# Fitting a minibinder to a decaprenol phosphatase

How does a small protein grip a surface that is mostly oily but rimmed with charge? This site on the 5'-phosphoribosyl-monophospho-decaprenol phosphatase from Actinomycetes presents helices rich in small and hydrophobic side chains, bordered by arginines and polar loops. A binder has to match those shapes without burying polar groups that lack a partner.

The target sequence: MTGDPGGLVPRLDHAILRTTRARLGSTAAVPVARALSHFGEHAAGWIAIGSLGWLGGRRRPEWGDAVAGVVAAHAAGVLVKRVVRRPRPRLVDVPALVSTPSTLSFPSAHSCSTAAAAVGFAPFVGGPVMAAVTGAMLVSRVLLGVHYPSDVLAGAMIGGGVATGVRRGARRRRGARS

The starting binder, 65 residues forming two helices joined by an acidic loop: KKKKKLLIKMAAEFAAQAQNVIILLDKFADDDDDDDDEDEEIAEGFKKMMQQMKDLEELKKELKQ

The predicted pose of the binder on its target:
């Protein structure tokens, strides 16, 4: 018990962390979550997908814009991490199941880059596919015990917003209107 | 054949630079010390990444002609 009598968000964060681990922690969801963690580490998977899409020949500038959006979203997340400096969860019953590149929890960098990828890649891959991948990535951070749910949601909002802005700016630069 | 190999090489260089910028950002996240060299390295990485995108677009236009 923290001693703080009224924090709804901290109580929900802790409850969701514990419930997610209790329901999924001994299932095949854990190795899937680890694979997603590796895929999203340093945004490597998203950069690879964008680069392969660019090499595929169709709509090449838009694939580059998607990668730029991912990098920009990751940068925004890092800037927020440096200001907020939230430590990661340290619940005895929910130990971390992967290592992380930084010690700071808020916002989730995986969530920032994945939401940005969803914005940038949905026209190529399909909105439902990207929504499913995004949801799976967000749940994976909570299951692995490395982020609070509030970190994950904030990351998705920041990443999605930044990527939308980058996409709009890039379209203006190319003169997309007639 | 040479043109396709050049495109693949330039795309790989762009991907590597994008990855390098993100790795620098992840190191920067934890750094309590406000190191001016880190800020400049990240900014230079962004500029190089954006220039590589521009160069790729120009090369593509030249090759389609």
């Amino acid at each position: 018990m923290t001693g703080d009598p009224g924090g709804l968000v901290p109580r929900l964060d802790h409850a969701i962390l514990r419930t997610t681990r209790a329901r999924l922690g001994s299932t095949a969801a854990v190795p899937v979550a680890r694979a997603l963690s590796h895929f999203g580490e340093h945004a490597a998977g998203w950069i690879a997908i964008g680069s392969l899409g660019w090499l595929g020949g169709r709509r090449r500038p838009e694939w580059g814009d998607a990668v730029a959006g991912v990098v920009a979203a990751h940068a925004a997340g890092v800037l927020v991490k440096r200001v907020v400096r939230r430590p990661r969860p340290r619940l005895v019953d929910v130990p971390a199941l992967v290592s992380t590149p930084s010690t700071l929890s808020f916002p989730s960098a995986h969530s920032c880059s994945t939401a940005a990828a969803a914005v940038g890649f949905a026209p190529f891959v399909g909105g439902p596919v990207m929504a499913a991948v995004t949801g799976a990535m967000l749940v994976s951070r909570v299951l692995l015990g490395v982020h609070y749910p509030s970190d994950v949601l904030a990351g998705a909002m920041i990443g999605g917003g930044v990527a939308t802005g980058v996409r709009r700016g890039a379209r203006r630069r190319r003169g997309a209107r007639s | 054949k040479k043109k396709k190999k050049l495109l693949i090489k330039m795309a790989a260089e762009f991907a590597a630079q994008a990855q390098n910028v993100i790795i620098l950002l992840d190191k920067f996240a934890d750094d309590d010390d406000d190191d001016d060299d880190e800020d400049e390295e990240i900014a230079e990485g962004f500029k190089k990444m954006m220039q590589q995108m521009k160069d790729l677009e120009e090369l593509k236009k030249e090759l389609k002609q």

All structures and binding effects here are computed, not measured. Each candidate makes two swaps in the template, the best binder so far, and is compared with it. Because swaps come in pairs, an outcome belongs to both.

## 1. Ile8→Glu / Val21→Thr

In the binder's first helix, Ile8 rests against the target's Leu55, and Val21 grazes its Val71. This variant shows essentially unchanged predicted binding, so the template stays.

Glu8 and Thr21 keep those contacts, though binder Leu7 leaves target Trp54. Both positions may be exposed enough to tolerate polar groups.

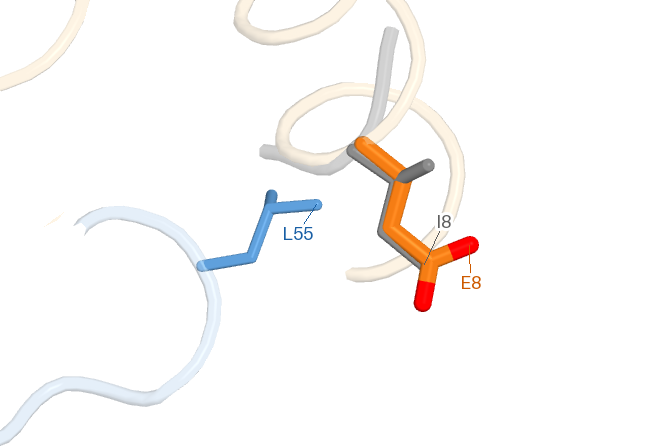
Ile8→Glu beside target Leu55, with the old side chain in gray, the new one in orange and the target in blue. These views use one predicted model apiece and draw its polar contacts as dashes; some don't hold up in repeat predictions, and the text doesn't count them.

## 2. Leu7→Phe / Glu57→Met

Binder Leu7 leans on the target's Trp54, while Glu57, in the second helix, just reaches its Pro61. Adding these swaps should make binding no different, and neither is kept.

Phe7 still meets Trp54, and Met57 only skims the target. One large hydrophobic side chain seems to serve about as well as another at position 7.

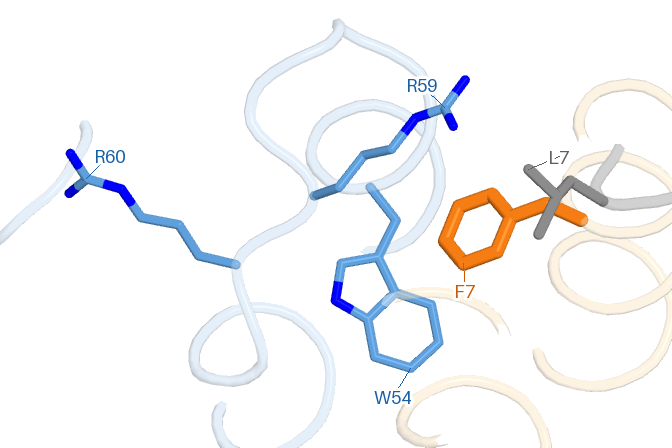
Leu7→Phe with target Trp54, Arg59 and Arg60.

## 3. Phe14→Tyr / Asp31→Leu

Phe14, in the first helix, covers target Val67, and the backbone of Asp31, in the binder's loop, hydrogen-bonds to target Arg82. The model expects binding to hold, leaving the template in place.

Tyr14 finds no steady partner, Leu31 only brushes Arg82, and the second helix sheds some contacts. These losses don't explain the level outcome.

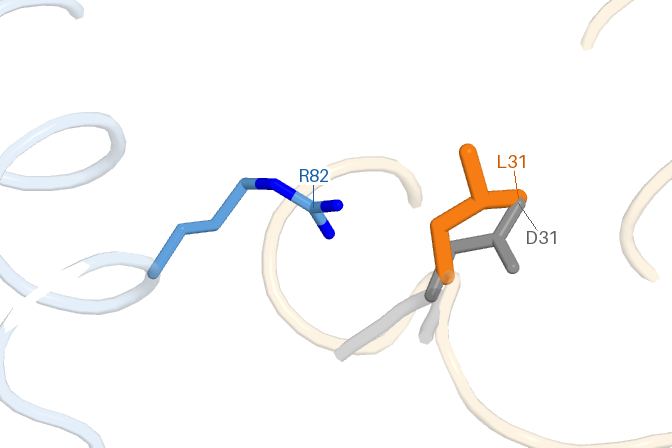
Asp31→Leu near target Arg82.

## 4. Ala29→Met / Asp32→Tyr

Near the end of the first helix, Ala29 sits against target Val78, and in the loop Asp32 forms a salt bridge with target Arg85. The variant shows reduced predicted binding and is dropped.

The model cannot place this binder reliably, so there are no new contacts to read. Methionine may crowd a tight spot, and tyrosine cannot supply the charge that paired with Arg85.

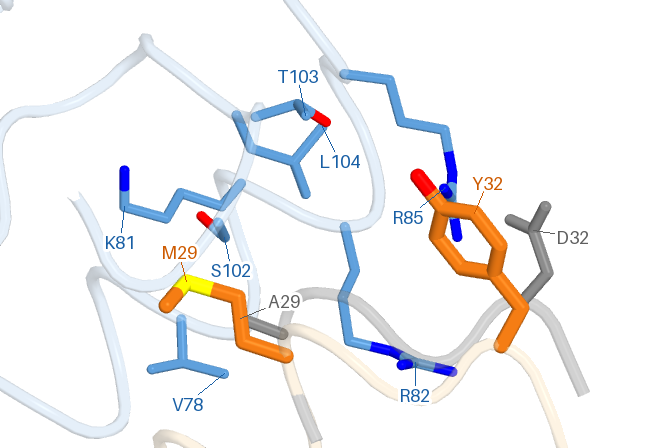
Ala29→Met / Asp32→Tyr among target Val78, Arg82 and Arg85.

## 5. Ala11→Gly / Met53→Leu

Ala11, in the first helix, touches target Trp54 and Leu55, while Met53, in the second, lies against target Ala68. These swaps should make binding tighter, according to the model, and the candidate becomes the template.

Gly11 only grazes Trp54, and Leu53 settles over target Gly64. Elsewhere, binder Leu7 reaches target Arg60 and binder Asp39 pairs with target Arg82, which binder Phe28 releases. The more compact side chains may let the helices reseat.

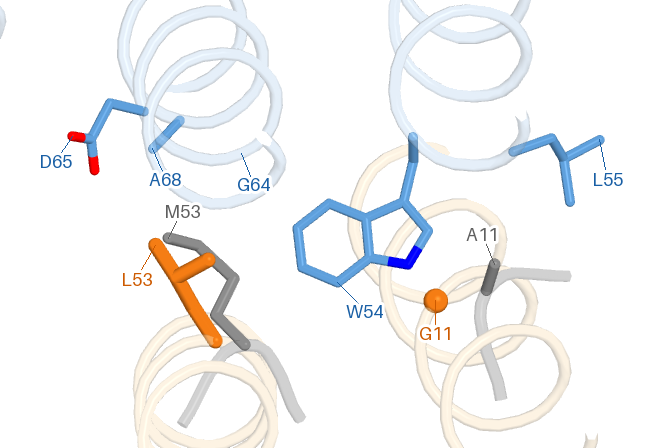
Met53→Leu / Ala11→Gly with target Trp54, Leu55, Gly64 and Ala68.

## 6. Lys47→Ala / Lys60→Thr

Both lysines lie in the binder's second helix, where Lys47 has no steady partner and Lys60 touches target Pro61. The model expects binding to rise, and both swaps are carried forward.

Ala47 stays clear of the target and Thr60 keeps Pro61, so contacts alone don't explain the gain. Shedding positive charge may suit this arginine-rich surface: in the starting design, Lys60 sat close to target Arg60.

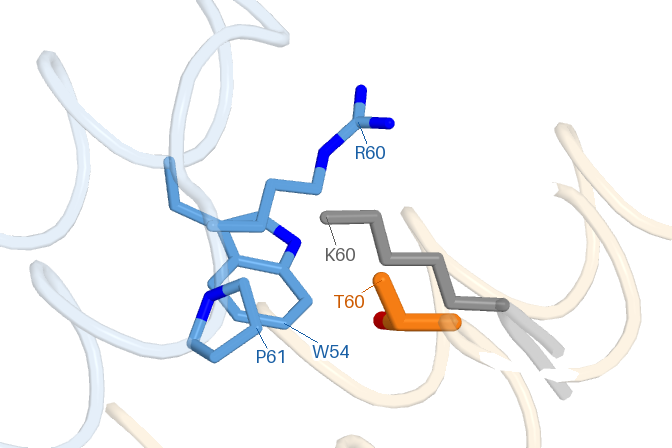
Lys60→Thr beside target Trp54, Arg60 and Pro61.

## 7. Leu7→Ala / Ala18→Tyr

Binder Leu7 now spans target Trp54 and Arg60, and Ala18, midway along the first helix, lightly touches target Ile47, Val67 and Val71. This variant shows sharply reduced predicted binding and is discarded.

No trustworthy complex emerges. Alanine probably leaves Trp54 less covered, while tyrosine may be too large for the space between the helices.

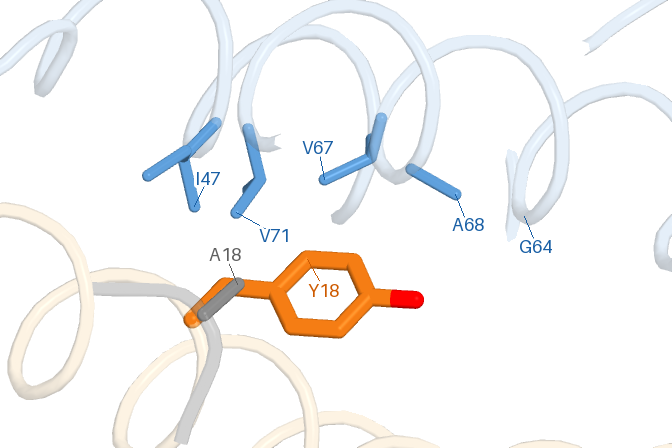
Ala18→Tyr facing target Ile47, Val67 and Val71.

## 8. Gln19→Met / Asp30→Thr

In the first helix, Gln19 hydrogen-bonds to the backbone of target His42 and lies against Ala44 and Ile47. Binder Asp30 hydrogen-bonds to the target's loop at Ser102 and Thr103. The pair should make binding weaker, so the template stands.

Met19 retains the nonpolar contacts and Thr30 touches target Pro101 and Ser102, but neither makes the old hydrogen bonds. Losing those polar anchors is a likely cost.

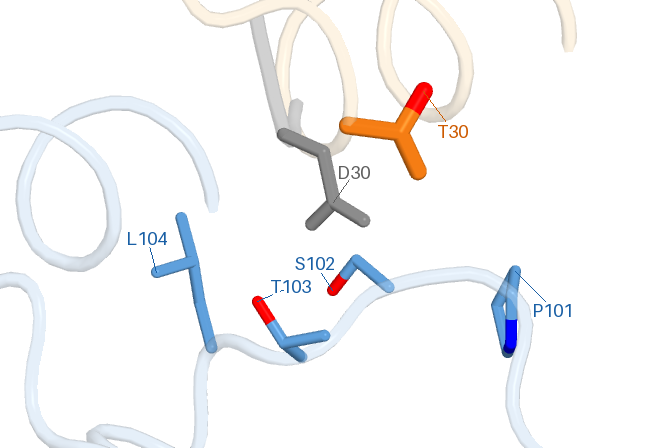
Asp30→Thr at the target loop from Pro101 to Leu104.

## 9. Leu7→Asp / Ala29→Gly

Binder Leu7 contacts target Trp54 and Arg60, while Ala29 sits lightly among target Val78, Arg82, Ser102 and their neighbors. The model expects binding to fall steeply, and the swaps are set aside.

Asp7 gains a salt bridge with Arg60 but gives up Trp54, apparently a poor trade. Gly29 keeps only faint contacts, and binder Asp30 loses its hydrogen bonds to target Thr103, perhaps because glycine loosens the helix end.

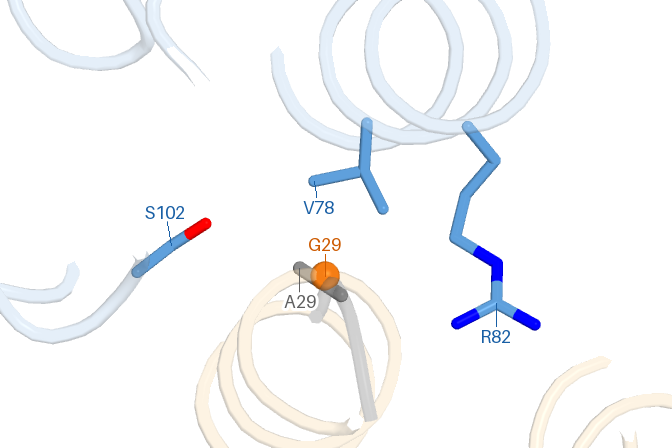
Ala29→Gly near target Val78, Arg82 and Ser102.

## 10. Gln19→Met / Ile23→Val

Gln19 bonds to the backbone of target His42, and Ile23, one turn along the binder's helix, rests against the same histidine. The variant shows reduced predicted binding and is not kept.

Met19 touches target His42, Ala44 and Ile47 without a hydrogen bond, and the shorter Val23 has no steady contact. Both candidates carrying Met19 lose ground, which suggests the glutamine's amide matters, though neither isolates it.

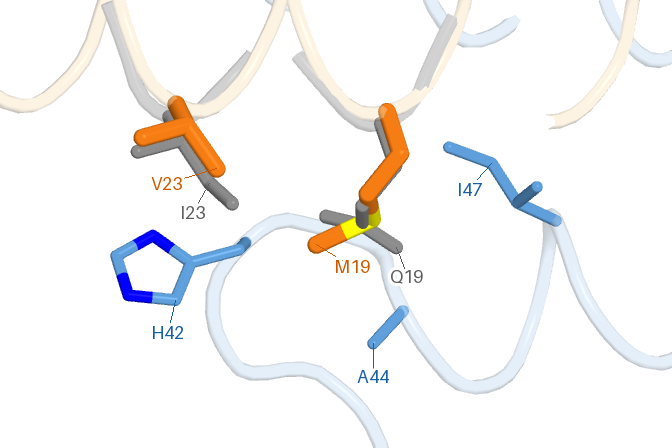
Gln19→Met / Ile23→Val around target His42, Ala44 and Ile47.

## 11. Met50→Asp / Leu56→Tyr

In the second helix, Met50 skims target Ala68 and Leu56 leans on target Trp54. Adding these swaps should make binding weaker, so the template is unchanged.

Tyr56 reaches target Trp54, Arg60 and Pro61, but binder Leu7 loses Trp54, and Asp50 has no steady partner. The ring may displace a useful neighbor, and a charge probably fits poorly beside this nonpolar patch.

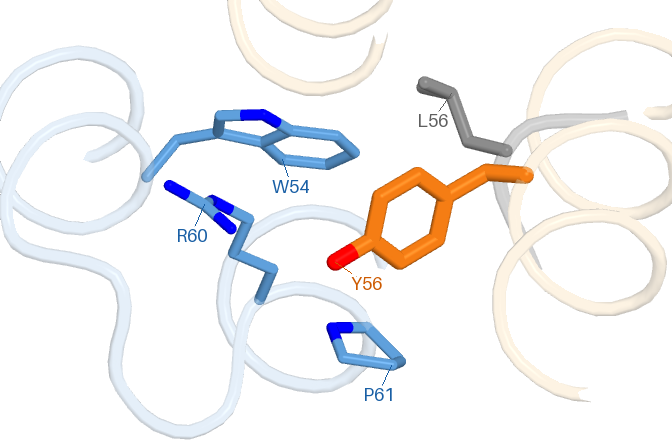
Leu56→Tyr with target Trp54, Arg60 and Pro61.

## 12. Ala18→Val / Gln19→Arg

Binder Ala18 grazes target Ile47, Val67 and Val71, next to Gln19 and its hydrogen bond to target His42. The model expects binding to drop sharply, and the candidate is discarded.

Val18 presses against Ile47, Arg19 loses the hydrogen bond, and binder Phe14 lifts off target Gly64 and Val67. As with tyrosine earlier, extra bulk at position 18 may wedge the surfaces apart, though the arginine could be equally responsible.

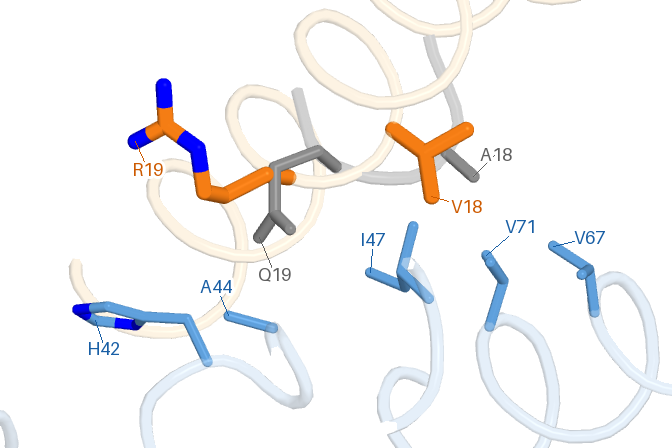
Gln19→Arg / Ala18→Val with target His42, Ala44, Ile47, Val67 and Val71.

## 13. Leu25→Phe / Asp30→Asn

Leu25, in the first helix, nestles among target His74, Ala75 and Val78, while Asp30 bonds to target Ser102 and Thr103. This variant shows reduced predicted binding, and the template stays.

Phe25 shifts from His74 toward target Leu79. Asn30 bonds to the backbone of target Pro101 and Ser102 instead of Thr103. Like threonine before it, asparagine may be an imperfect substitute for the carboxylate.

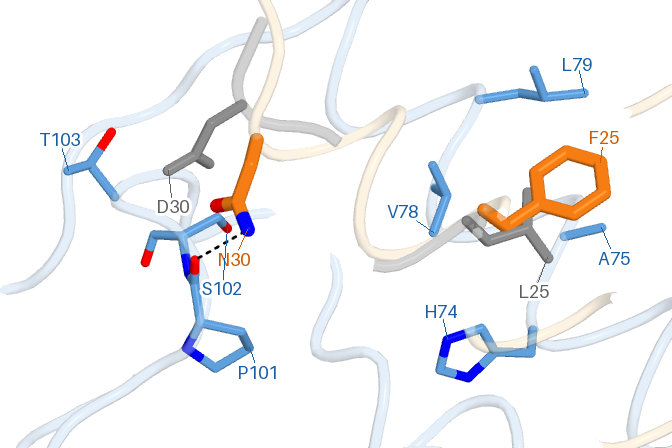
Asp30→Asn / Leu25→Phe near target His74, Val78, Leu79, Ser102 and Thr103.

## 14. Ile8→Val / Ile22→Leu

Binder Ile8 now only brushes target Trp54, Leu55 and Arg60, whereas Ile22 fits against target His42, Val71 and His74. These swaps should make binding weaker, and neither is kept.

Both new residues keep the same partners, but binder Phe14, Val21 and Leu25 each lose a contact. Since position 8 tolerated glutamate earlier, leucine's different branching at position 22 is the likelier cause.

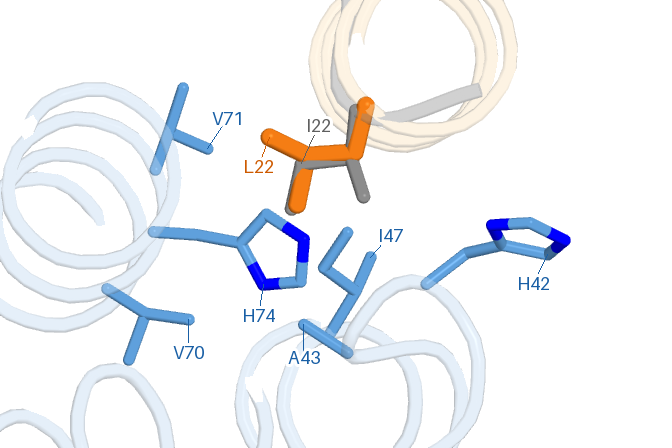
Ile22→Leu among target His42, Val71 and His74.

## 15. Ala15→Ile / Asp31→Ser

Ala15, in the first helix, scarcely reaches target Ile47 and Ser51, and the backbone of binder Asp31 now bonds to target Arg85. The model expects binding to rise, making this the new template.

Ile15 contacts target Ser51 and Val67, while Ser31 keeps the backbone bond. Binder Ile8 and Ile22 also gain target Trp54 and Ile47, respectively. The larger side chain plausibly fills space that alanine left empty.

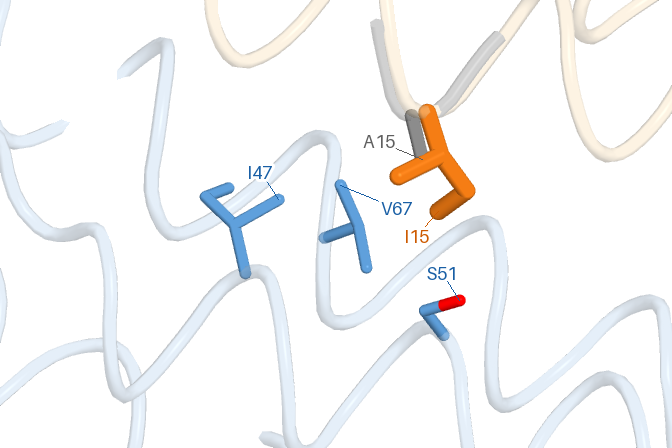
Ala15→Ile facing target Ile47, Ser51 and Val67.

## 16. Phe14→Val / Ala29→Phe

Binder Phe14 lies across target Gly64 and Val67, and Ala29 sits lightly between target Val78, Arg82, Ser102 and Leu104. The variant shows greatly reduced predicted binding and is dropped.

The model finds no dependable arrangement. Valine may be too short to replace the ring, and phenylalanine too bulky for position 29, where methionine and glycine also accompanied losses.

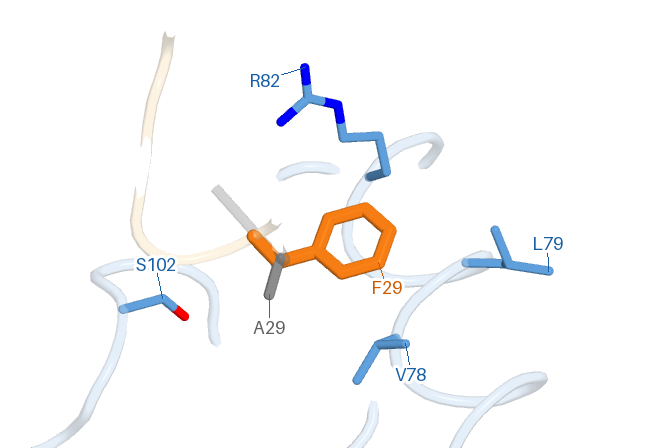
Ala29→Phe near target Val78, Leu79, Arg82 and Ser102.

## 17. Ile15→Phe / Phe28→Trp

In the first helix, Ile15 touches target Ser51 and Val67, while Phe28 only grazes target Arg82. Adding these swaps should make binding tighter, and both are carried forward.

Phe15 spreads across target Ile47, Gly50, Ser51, Trp54 and Val67, where the small glycine and serine seem to leave room for a ring. Trp28 covers target Val78, Leu79 and Arg82, and its backbone bonds to that arginine. Both probably bury more nonpolar surface, outweighing a few contacts lost elsewhere.

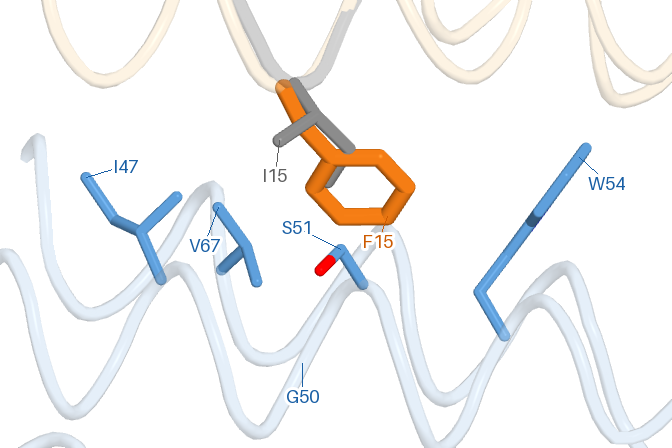
Ile15→Phe against target Ile47, Gly50, Ser51, Trp54 and Val67.

## The final design

Candidate 17 is the best overall, with a confidently modelled interface and far better predicted binding than the start. It carries Ala11→Gly / Ala15→Phe / Phe28→Trp / Asp31→Ser / Lys47→Ala / Met53→Leu / Lys60→Thr.

Its sequence: KKKKKLLIKMGAEFFAQAQNVIILLDKWADSDDDDDDEDEEIAEGFAKMMQQLKDLEELTKELKQ

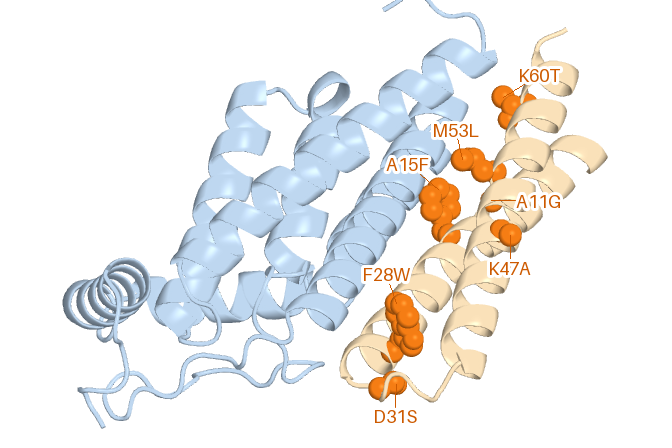
The final complex, with the target in pale blue, the binder in pale orange and the side chains that differ from the start as orange spheres.

## What this target wants

The predictions favor a hydrophobic stripe along the binder's first helix: leucine or phenylalanine at 7 against target Trp54, aromatic rings at 14 and 15 around target Val67, Ile22 and Leu25 by target His74, and Trp28 over target Val78 and Leu79. The second helix supports it with Phe46, Met49, Leu53 and Leu56.

They also favor specific polar anchors, with binder Gln19 and Asp26 bonding to target His42, and Asp30 to target Thr103. Alanine looks safest at binder positions 18 and 29.

With the caveat that every swap had a partner, the predictions argue against bulk at those two alanines, a small or charged residue at 7, replacing Gln19 or Asp30, and lysine near the target's Arg60.